# Mutating a minibinder against Peptidase M23

Target, Peptidase M23: MRHLKKSVMAIAMAAAMGAGMTTPASAASGDYNNYWFGCNYESSNTFKFRIFYNSNLAGDYRNIGYAVYDFDSVQDGTGYSPLTYCGFRSSGSGQRVKNNAASARNSHATYTGVLYYNSGYKGAADYIWGTVNQLEATYNENASFNWQS

Starting minibinder: MSKEFEEYKKEVEKLAKEYGIKFIESAIRALAHFLQHKNKTKEEVELLFALAFKEAKEEGDFDPRNFIGRIQKLV

A model of the two together, with the target as the first chain:
């Protein structure tokens, strides 16, 4: 199992409730973890989706482990903040991720990563099973993200 | 892209025209990639368009990018 175990409580709770039973608290837990822990330098078994500022997996990036309802409105524990690029690379560093991504890599062994044109997992999407050197439907138009089993 | 991808792309373009849905090129490619990866037959793609159109009509929403999303969710 790709470390979606109970030790990653927020993911497990969201997954257990995912069939249309997700609550604001479950979304807040996923948001909180994405916001505070998606920029850890080390590869993480939880944060298997990586979104890049430039095409071809270039430029700055952010790791994402949980669904993102709106890249510009992520619950950070005290309010809402945009997700930003982590500062690992200079190109795109610190900029907002929403509507500002060109490539992505999904390292999850079984789940598909889905980037959506609209917030709330709506609209045309890029379905990402591995490396996508150039986003298509959501190139610089990425508003939300979810996993698909 | 492969010969198979171009066949999916042509089918998507044909059906979009038949249903009066104006896709942008990048959305056509994304949908074609998706349908190819899911190994959909021509007959299945035709059904997906019909079902998505029915849903769009019921909701009064023919925005092309929402329409592609409807197709993708049906799979």
């Amino acid at each position: 199992m790709r470390h979606l175990k109970k030790s990653v409580m927020a993911i497990a709770m969201a997954a257990a409730m995912g069939a249309g039973m997700t609550t604001p608290a479950s979304a807040a837990s996923g948001d909180y973890n994405n916001y505070w822990f998606g920029c850890n330098y080390e590869s993480s078994n939880t944060f298997k989706f990586r979104i890049f500022y430039n095409s071809n997996l270039a430029g700055d990036y952010r790791n994402i482990g949980y669904a993102v309802y709106d890249f510009d409105s992520v619950q950070d524990g005290t309010g809402y903040s945009p997700l930003t690029y982590c500062g690992f690379r200079s190109s795109g560093s610190g900029q907002r991720v929403k509507n500002n991504a060109a490539s992505a890599r999904n390292s999850h062994a079984t789940y598909t990563g889905v980037l959506y044109y609209n917030s709330g997992y709506k609209g045309a999407a890029d379905y990402i099973w591995g490396t996508v050197n150039q986003l298509e439907a959501t190139y610089n138009e990425n508003a939300s993200f979810n996993w698909q089993s | 892209m492969s010969k198979e991808f171009e066949e999916y792309k042509k089918e998507v373009e044909k059906l979009a025209k038949e249903y009066g849905i104006k896709f942008i090129e990048s959305a056509i490619r994304a949908l074609a990639h998706f349908l190819q990866h899911k190994n959909k037959t021509k007959e299945e793609v035709e059904l997906l368009f019909a079902l998505a159109f029915k849903e769009a009509k019921e909701e009064g929403d023919f925005d092309p990018r929402n329409f592609i999303g409807r197709i993708q969710k049906l799979v």

All structures and binding changes here are computational predictions rather than measurements.

## 1. Phe34 to Val

Phe34, on the binder's second helix, rests against the target's Tyr127. With valine in its place, the modelled interface improves. Val34 still reaches Tyr127, while binder Arg29 settles against target Glu136 and binder Lys73 gains a hydrogen bond to the backbone of target Tyr121. The smaller side chain may let the helices seat more snugly. This mutant becomes the working design.

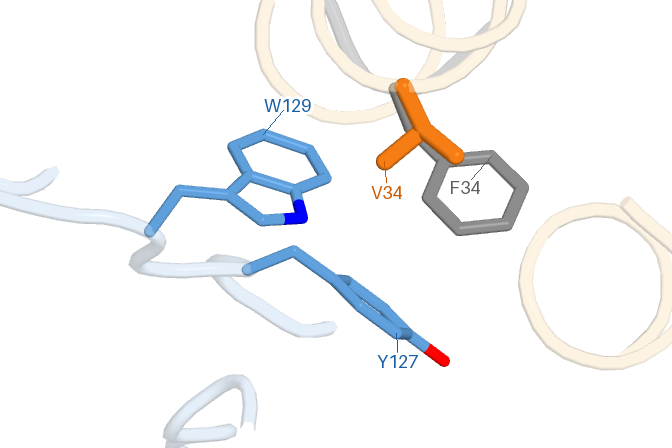
Phe34 to Val beside target Tyr127 and Trp129, with the old side chain gray, the new one orange and target residues blue. The close-ups each come from a single predicted structure, whose polar contacts are dashed; the description keeps to bonds found in a majority of the models.

## 2. Ala27 to Asp

Ala27, also on helix 2, only grazes the target's Ala124 and Ala137. Computed binding goes down sharply with aspartate, and the binder can no longer be placed reliably. In this setting, a carboxylate may lose water without finding a compensating partner. The working design keeps alanine.

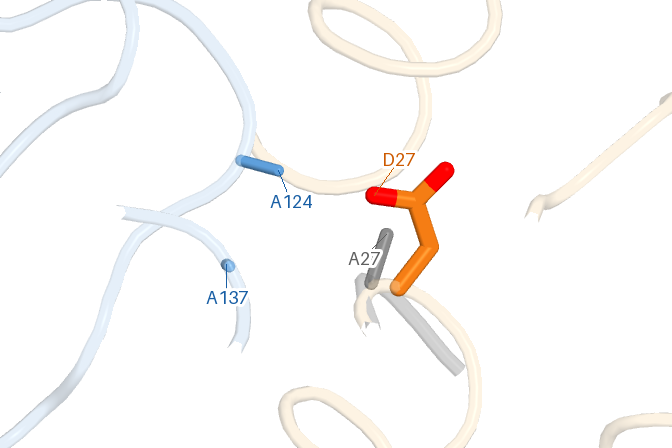
Ala27 to Asp, overlaid on the earlier pose, near target Ala124 and Ala137.

## 3. His37 to Tyr

In the working design, His37 of helix 2 lies against the target's Trp129 and hydrogen-bonds to it. The tyrosine mutant is far inferior by the score and is set aside. Its placement is uncertain, but the longer ring probably cannot put a polar group where the imidazole does.

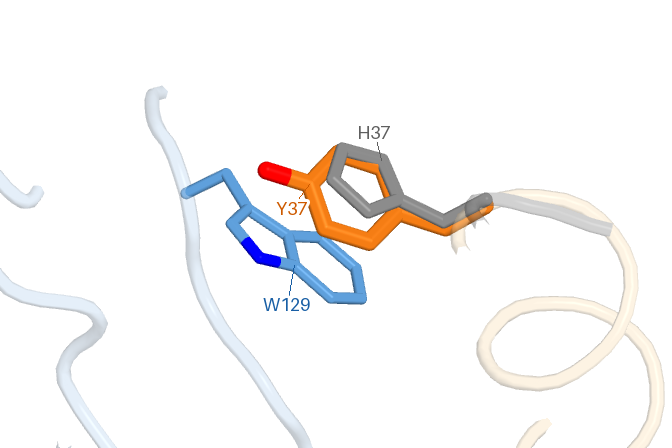
His37 to Tyr, overlaid on the earlier pose, beside target Trp129.

## 4. Ile68 to Thr

Ile68, on the binder's fourth helix, makes a nonpolar contact with target Ala124. Threonine greatly reduces predicted binding, and no dependable arrangement of the complex emerges. Shortening the side chain and adding a hydroxyl likely spoils a small hydrophobic patch, so isoleucine stays.

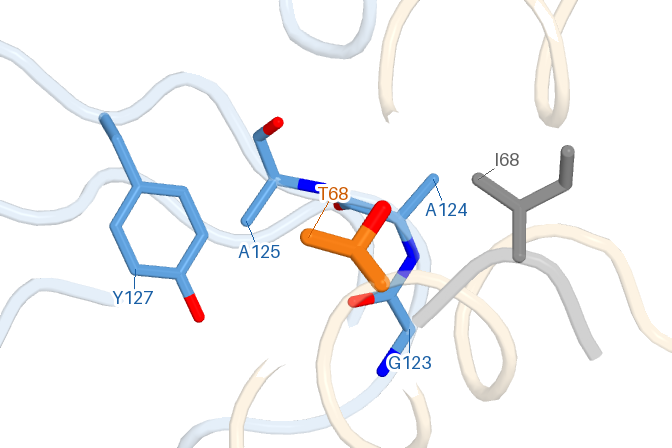
Ile68 to Thr, superposed on the earlier pose, with target Gly123, Ala124, Ala125 and Tyr127.

## 5. His37 to Lys

Lysine replaces the binder imidazole that leans on and hydrogen-bonds to target Trp129. The modelled interface deteriorates severely, leaving the binder's position unresolved. Lysine can donate hydrogen bonds, but a flexible, charged chain is presumably a poor stand-in for a compact ring against this indole. His37 is retained.

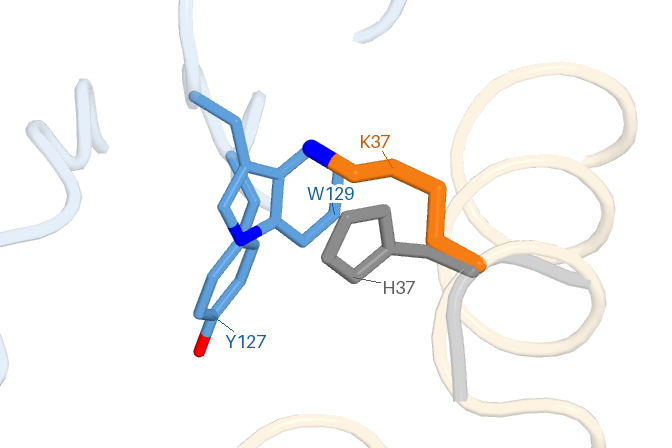
His37 to Lys, superposed on the earlier pose, with target Tyr127 and Trp129.

## 6. Asn66 to His

Asn66 on helix 4 of the working design just brushes the target's Asn118 and Gly123. With histidine, computed binding drops steeply, and the mutation is discarded. There is no trustworthy complex to inspect, and such light contacts explain little, though a rigid ring might crowd this target loop.

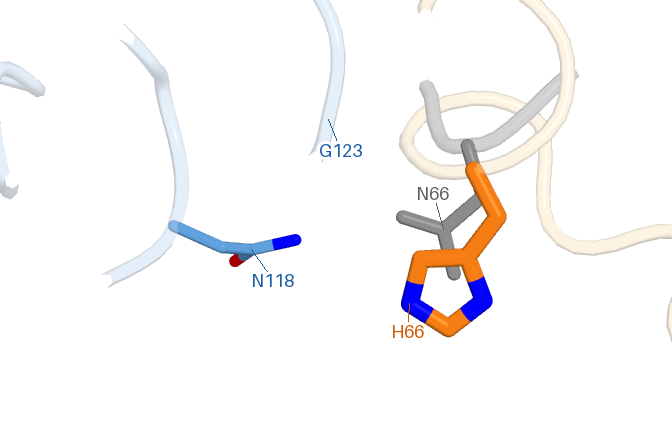
Asn66 to His, overlaid on the earlier pose, near target Asn118 and Gly123.

## 7. Ser26 to Thr

Binder Ser26 sits on helix 2 against target Glu136. Predicted binding is much reduced by threonine, with no clear docking position. The hydroxyl is conserved, so the likely culprit is the added methyl, which may not fit this spot or may strain the helix. Serine remains.

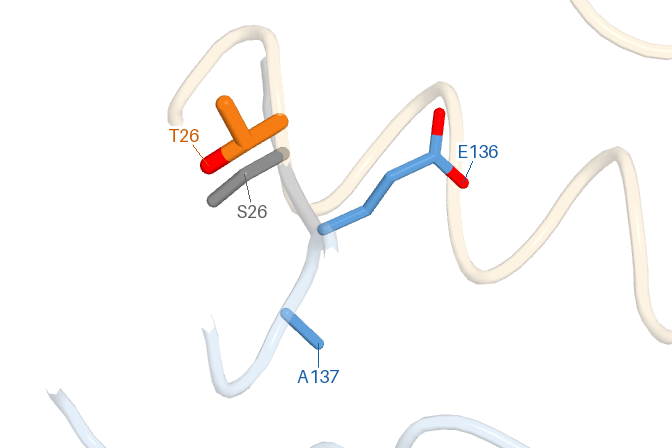
Ser26 to Thr, overlaid on the earlier pose, beside target Glu136 and Ala137.

## 8. His33 to Arg

His33, on the binder's helix 2, hydrogen-bonds to target Glu136. Computed binding goes up with arginine. Arg33 lies along Glu136 and forms a salt bridge with it, although binder Arg29 gives up its close packing there. Pairing a full positive charge with the carboxylate probably outweighs that loss. Arg33 joins Val34 in the working design.

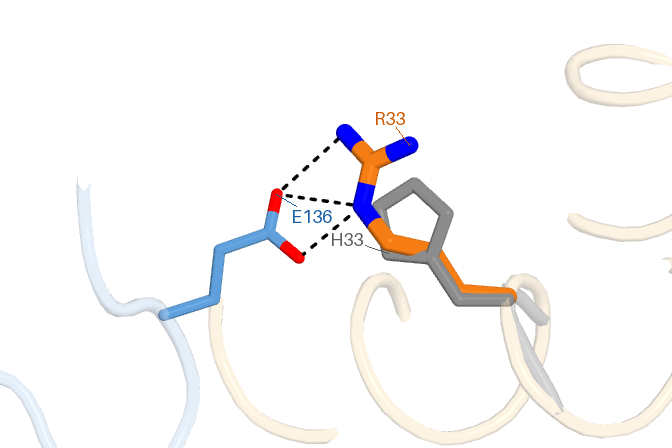
His33 to Arg beside target Glu136, with the old binder overlaid on the new pose.

## 9. Ile24 to Ser

Ile24 lies in a binder loop and has no lasting contact with the target. The serine mutant is inferior by the score and is not kept. Ser24 makes no lasting contact either. Elsewhere, binder Ser26 gains a hydrogen bond to the backbone of target Glu136, binder Arg29 closes against that same residue, and binder Arg65 hydrogen-bonds to target Tyr117. These gains do not explain the decline; perhaps isoleucine supports the binder's own fold.

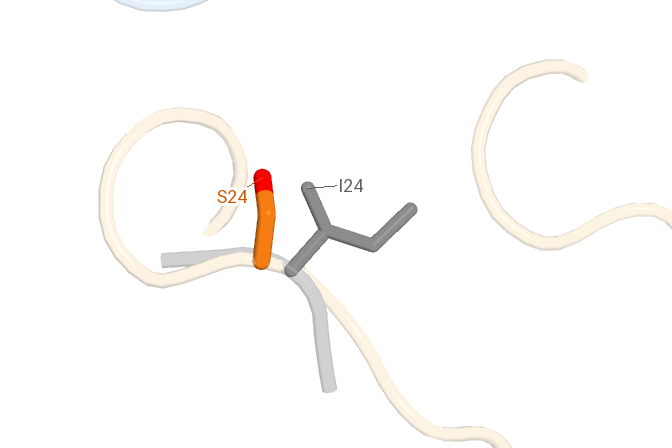
Ile24 to Ser, with no target residue close enough to draw.

## 10. Lys73 to Gly

From helix 4, binder Lys73 hydrogen-bonds to the backbone of target Tyr121. The modelled interface deteriorates greatly with glycine, and the docking becomes uncertain. Glycine has no side chain to make that bond and tends to loosen helices, and either effect could contribute. Lysine stays.

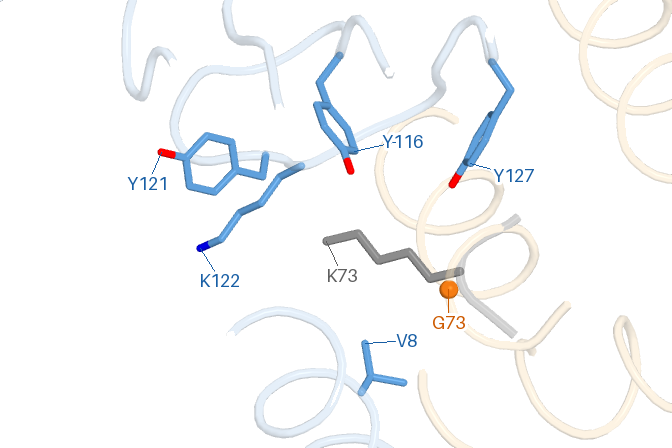
Lys73 to Gly, superposed on the earlier pose, with target residues including Tyr116, Tyr121, Lys122 and Tyr127.

## 11. Gln72 to Ile

Binder Gln72, on helix 4, meets a target strand, hydrogen-bonding to the backbone of Ala125 and nestling against Ala125 and Tyr127. Isoleucine sends computed binding far down and yields no convincing complex. A branched hydrocarbon cannot replace the amide's hydrogen bond and may leave the strand's backbone unsatisfied. The working design keeps Gln72.

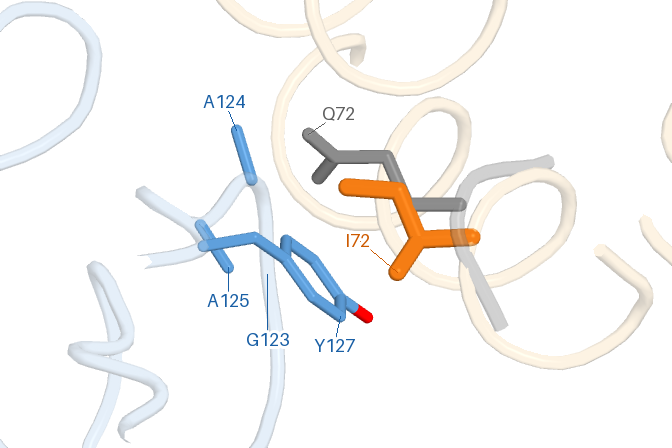
Gln72 to Ile, superposed on the earlier pose, with target Gly123, Ala124, Ala125 and Tyr127.

## 12. Ala27 to Asp

Binder Ala27 still skims target Ala124 and Ala137, and the working design now carries Arg33. This time predicted binding is greatly improved. Asp27 itself touches the two alanines only lightly, but binder Arg29 regains its packing with target Glu136, and binder Arg65 gains a hydrogen bond to the backbone of target Ala137.

The aspartate may help orient the binder's arginines or balance their charge. Only Arg33 distinguishes this mutant from mutant 2, so the value of Asp27 appears to depend on it. Asp27 is carried forward.

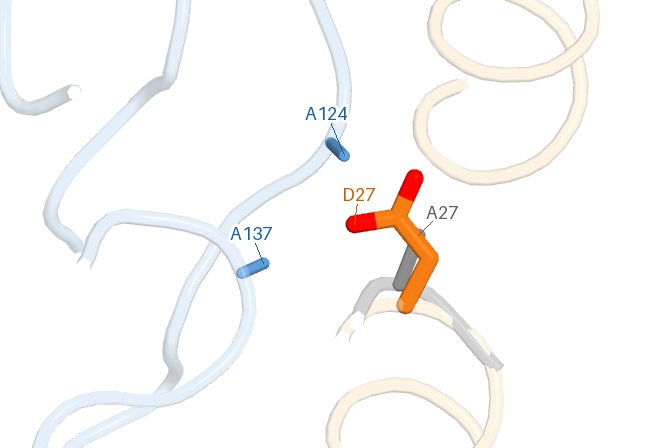
Ala27 to Asp near target Ala124 and Ala137.

## 13. Arg33 to Ile

Binder Arg33 runs alongside target Glu136 and forms a salt bridge with it. By the score, isoleucine is far inferior, and the binder finds no well-defined position. Both histidine and arginine offer the carboxylate a polar partner, and the lack of one probably accounts for the loss. Arg33 is kept.

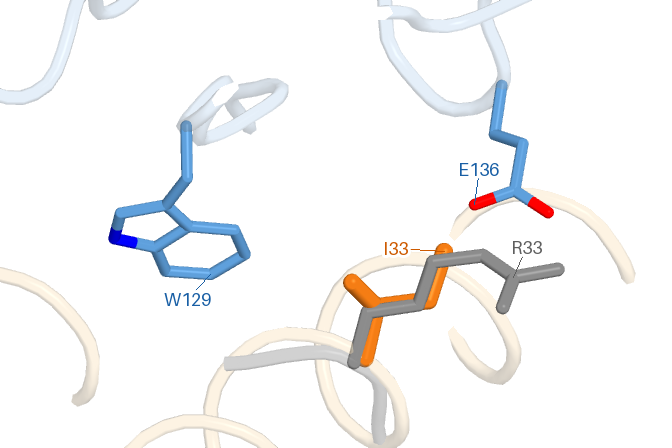
Arg33 to Ile, overlaid on the earlier pose, with target Trp129 and Glu136.

## 14. His37 to Ile

Isoleucine takes the place of the binder histidine that gives target Trp129 both a packing surface and a hydrogen bond. Computed binding falls a long way. Ile37 still contacts the indole, but the hydrogen bond is gone, and binder Arg29 loses its packing against target Glu136. Taken with tyrosine and lysine, this suggests that the site needs histidine's shape and polarity together, and His37 stays.

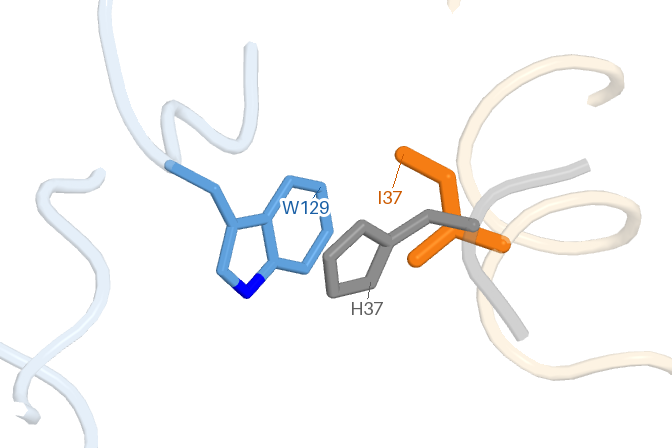
His37 to Ile beside target Trp129.

## 15. Asn66 to Glu

Binder Asn66 makes only glancing contact with target Asn118 and Gly123. Predicted binding is essentially unchanged with glutamate. Glu66 hydrogen-bonds to Asn118 and to the backbone of Gly123, but the cost of desolvating its charge may cancel the benefit. Its flexibility could explain why it is tolerated where histidine is not. The working design retains Asn66.

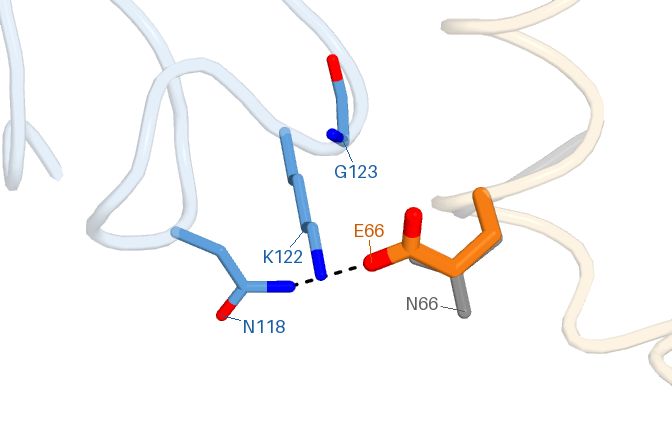
Asn66 to Glu with target Asn118, Lys122 and Gly123.

## 16. Asp27 to Glu

Binder Asp27 lies just within reach of target Ala124 and Ala137. When it is lengthened by one methylene, the modelled interface deteriorates sharply. Glu27 holds no persistent target contact. Binder Arg65 gains a hydrogen bond to target Tyr117, but loses both its bond to the backbone of target Ala137 and its salt bridge with target Glu141. This supports the idea that the carboxylate's exact position helps steer Arg65. Aspartate remains.

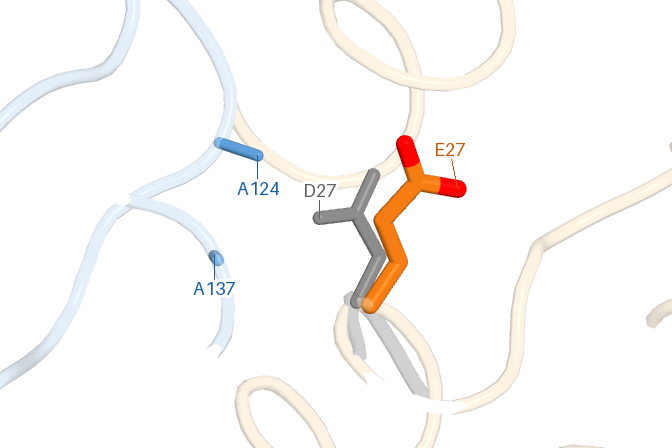
Asp27 to Glu near target Ala124 and Ala137.

## 17. Lys73 to Trp

Tryptophan replaces the binder lysine that hydrogen-bonds to the backbone of target Tyr121. Predicted binding is heavily reduced, and the geometry of the complex is left in doubt. Despite the target tyrosines nearby, a bulky ring seems no more able than glycine to substitute for the long, amine-tipped chain. Lys73 is retained.

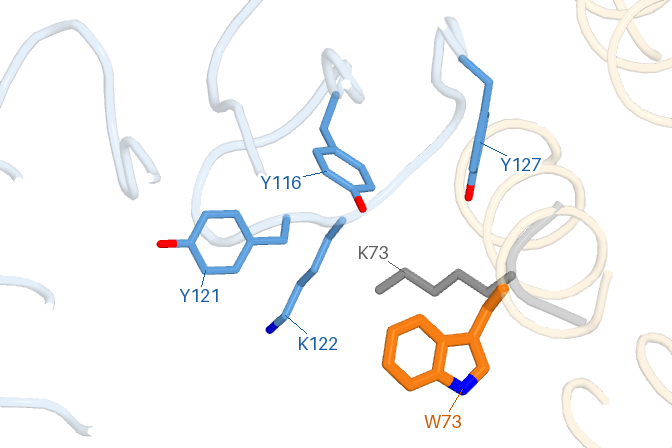
Lys73 to Trp, overlaid on the earlier pose, with target Tyr116, Tyr121, Lys122 and Tyr127.

## 18. Arg65 to Lys

Binder Arg65, on helix 4, rests against target Tyr117 and Ala124 and shares a backbone-to-backbone hydrogen bond with the latter. It also bonds to the backbone of target Ala137 and forms a salt bridge with target Glu141. With lysine, computed binding goes down. The binder adopts a different pose, in which Lys65 merely grazes target Ser81. Charge alone seems insufficient, probably because the broad guanidinium can engage several partners at once. Arg65 stays.

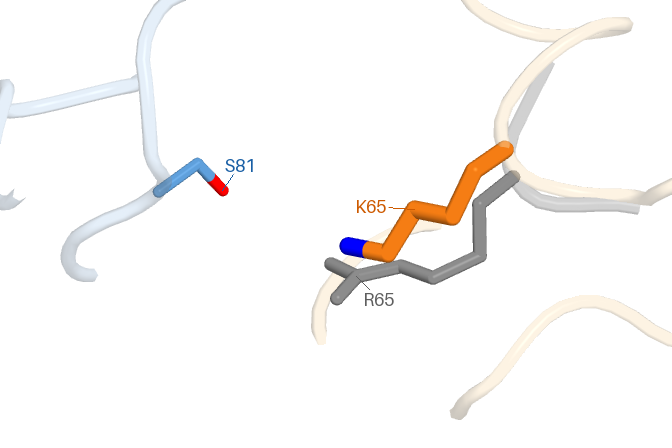
Arg65 to Lys near target Ser81, with the old binder overlaid on the new pose.

## The final design and what the target wants

The best design combines Phe34 to Val, His33 to Arg and Ala27 to Asp. It is far superior to the start by the score, and its interface is predicted with confidence.

Final minibinder: MSKEFEEYKKEVEKLAKEYGIKFIESDIRALARVLQHKNKTKEEVELLFALAFKEAKEEGDFDPRNFIGRIQKLV

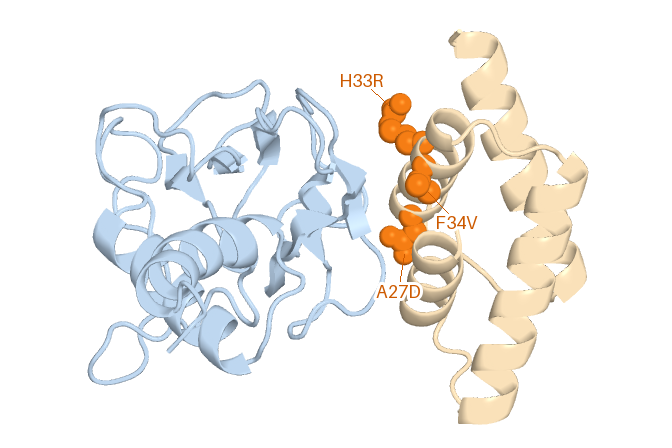
The whole final complex, with the target pale blue, the binder pale orange and side chains that differ from the start as orange spheres.

The predictions favor a binder that grips this site with two helices. On helix 2, arginines at 29 and 33 pair with target Glu136, with a small serine at 26 beside it and Ala30 against target Ala137. Valine is preferred to phenylalanine at 34, against target Tyr127 and Trp129, and histidine at 37 both contacts and hydrogen-bonds to Trp129. Aspartate at 27 helps, apparently indirectly, when 33 is arginine, but hurts when it is histidine.

On helix 4, the predictions favor arginine at 65 to link target Tyr117, Ala124, Ala137 and Glu141, and a hydrophobic isoleucine at 68 over target Ala124. Glutamine at 72 and lysine at 73 supply hydrogen bonds to the target backbone at Ala125 and Tyr121, respectively. Position 66 accepts asparagine or glutamate, but not histidine.

They argue against trading the binder's polar contacts at 33, 37, 72 or 73 for hydrophobic bulk, and against swapping its isoleucines at 24 and 68 for small polar residues. Even conservative mutations at 26, 27 and 65 reduce predicted binding, so side-chain length and shape appear to matter here as well as charge.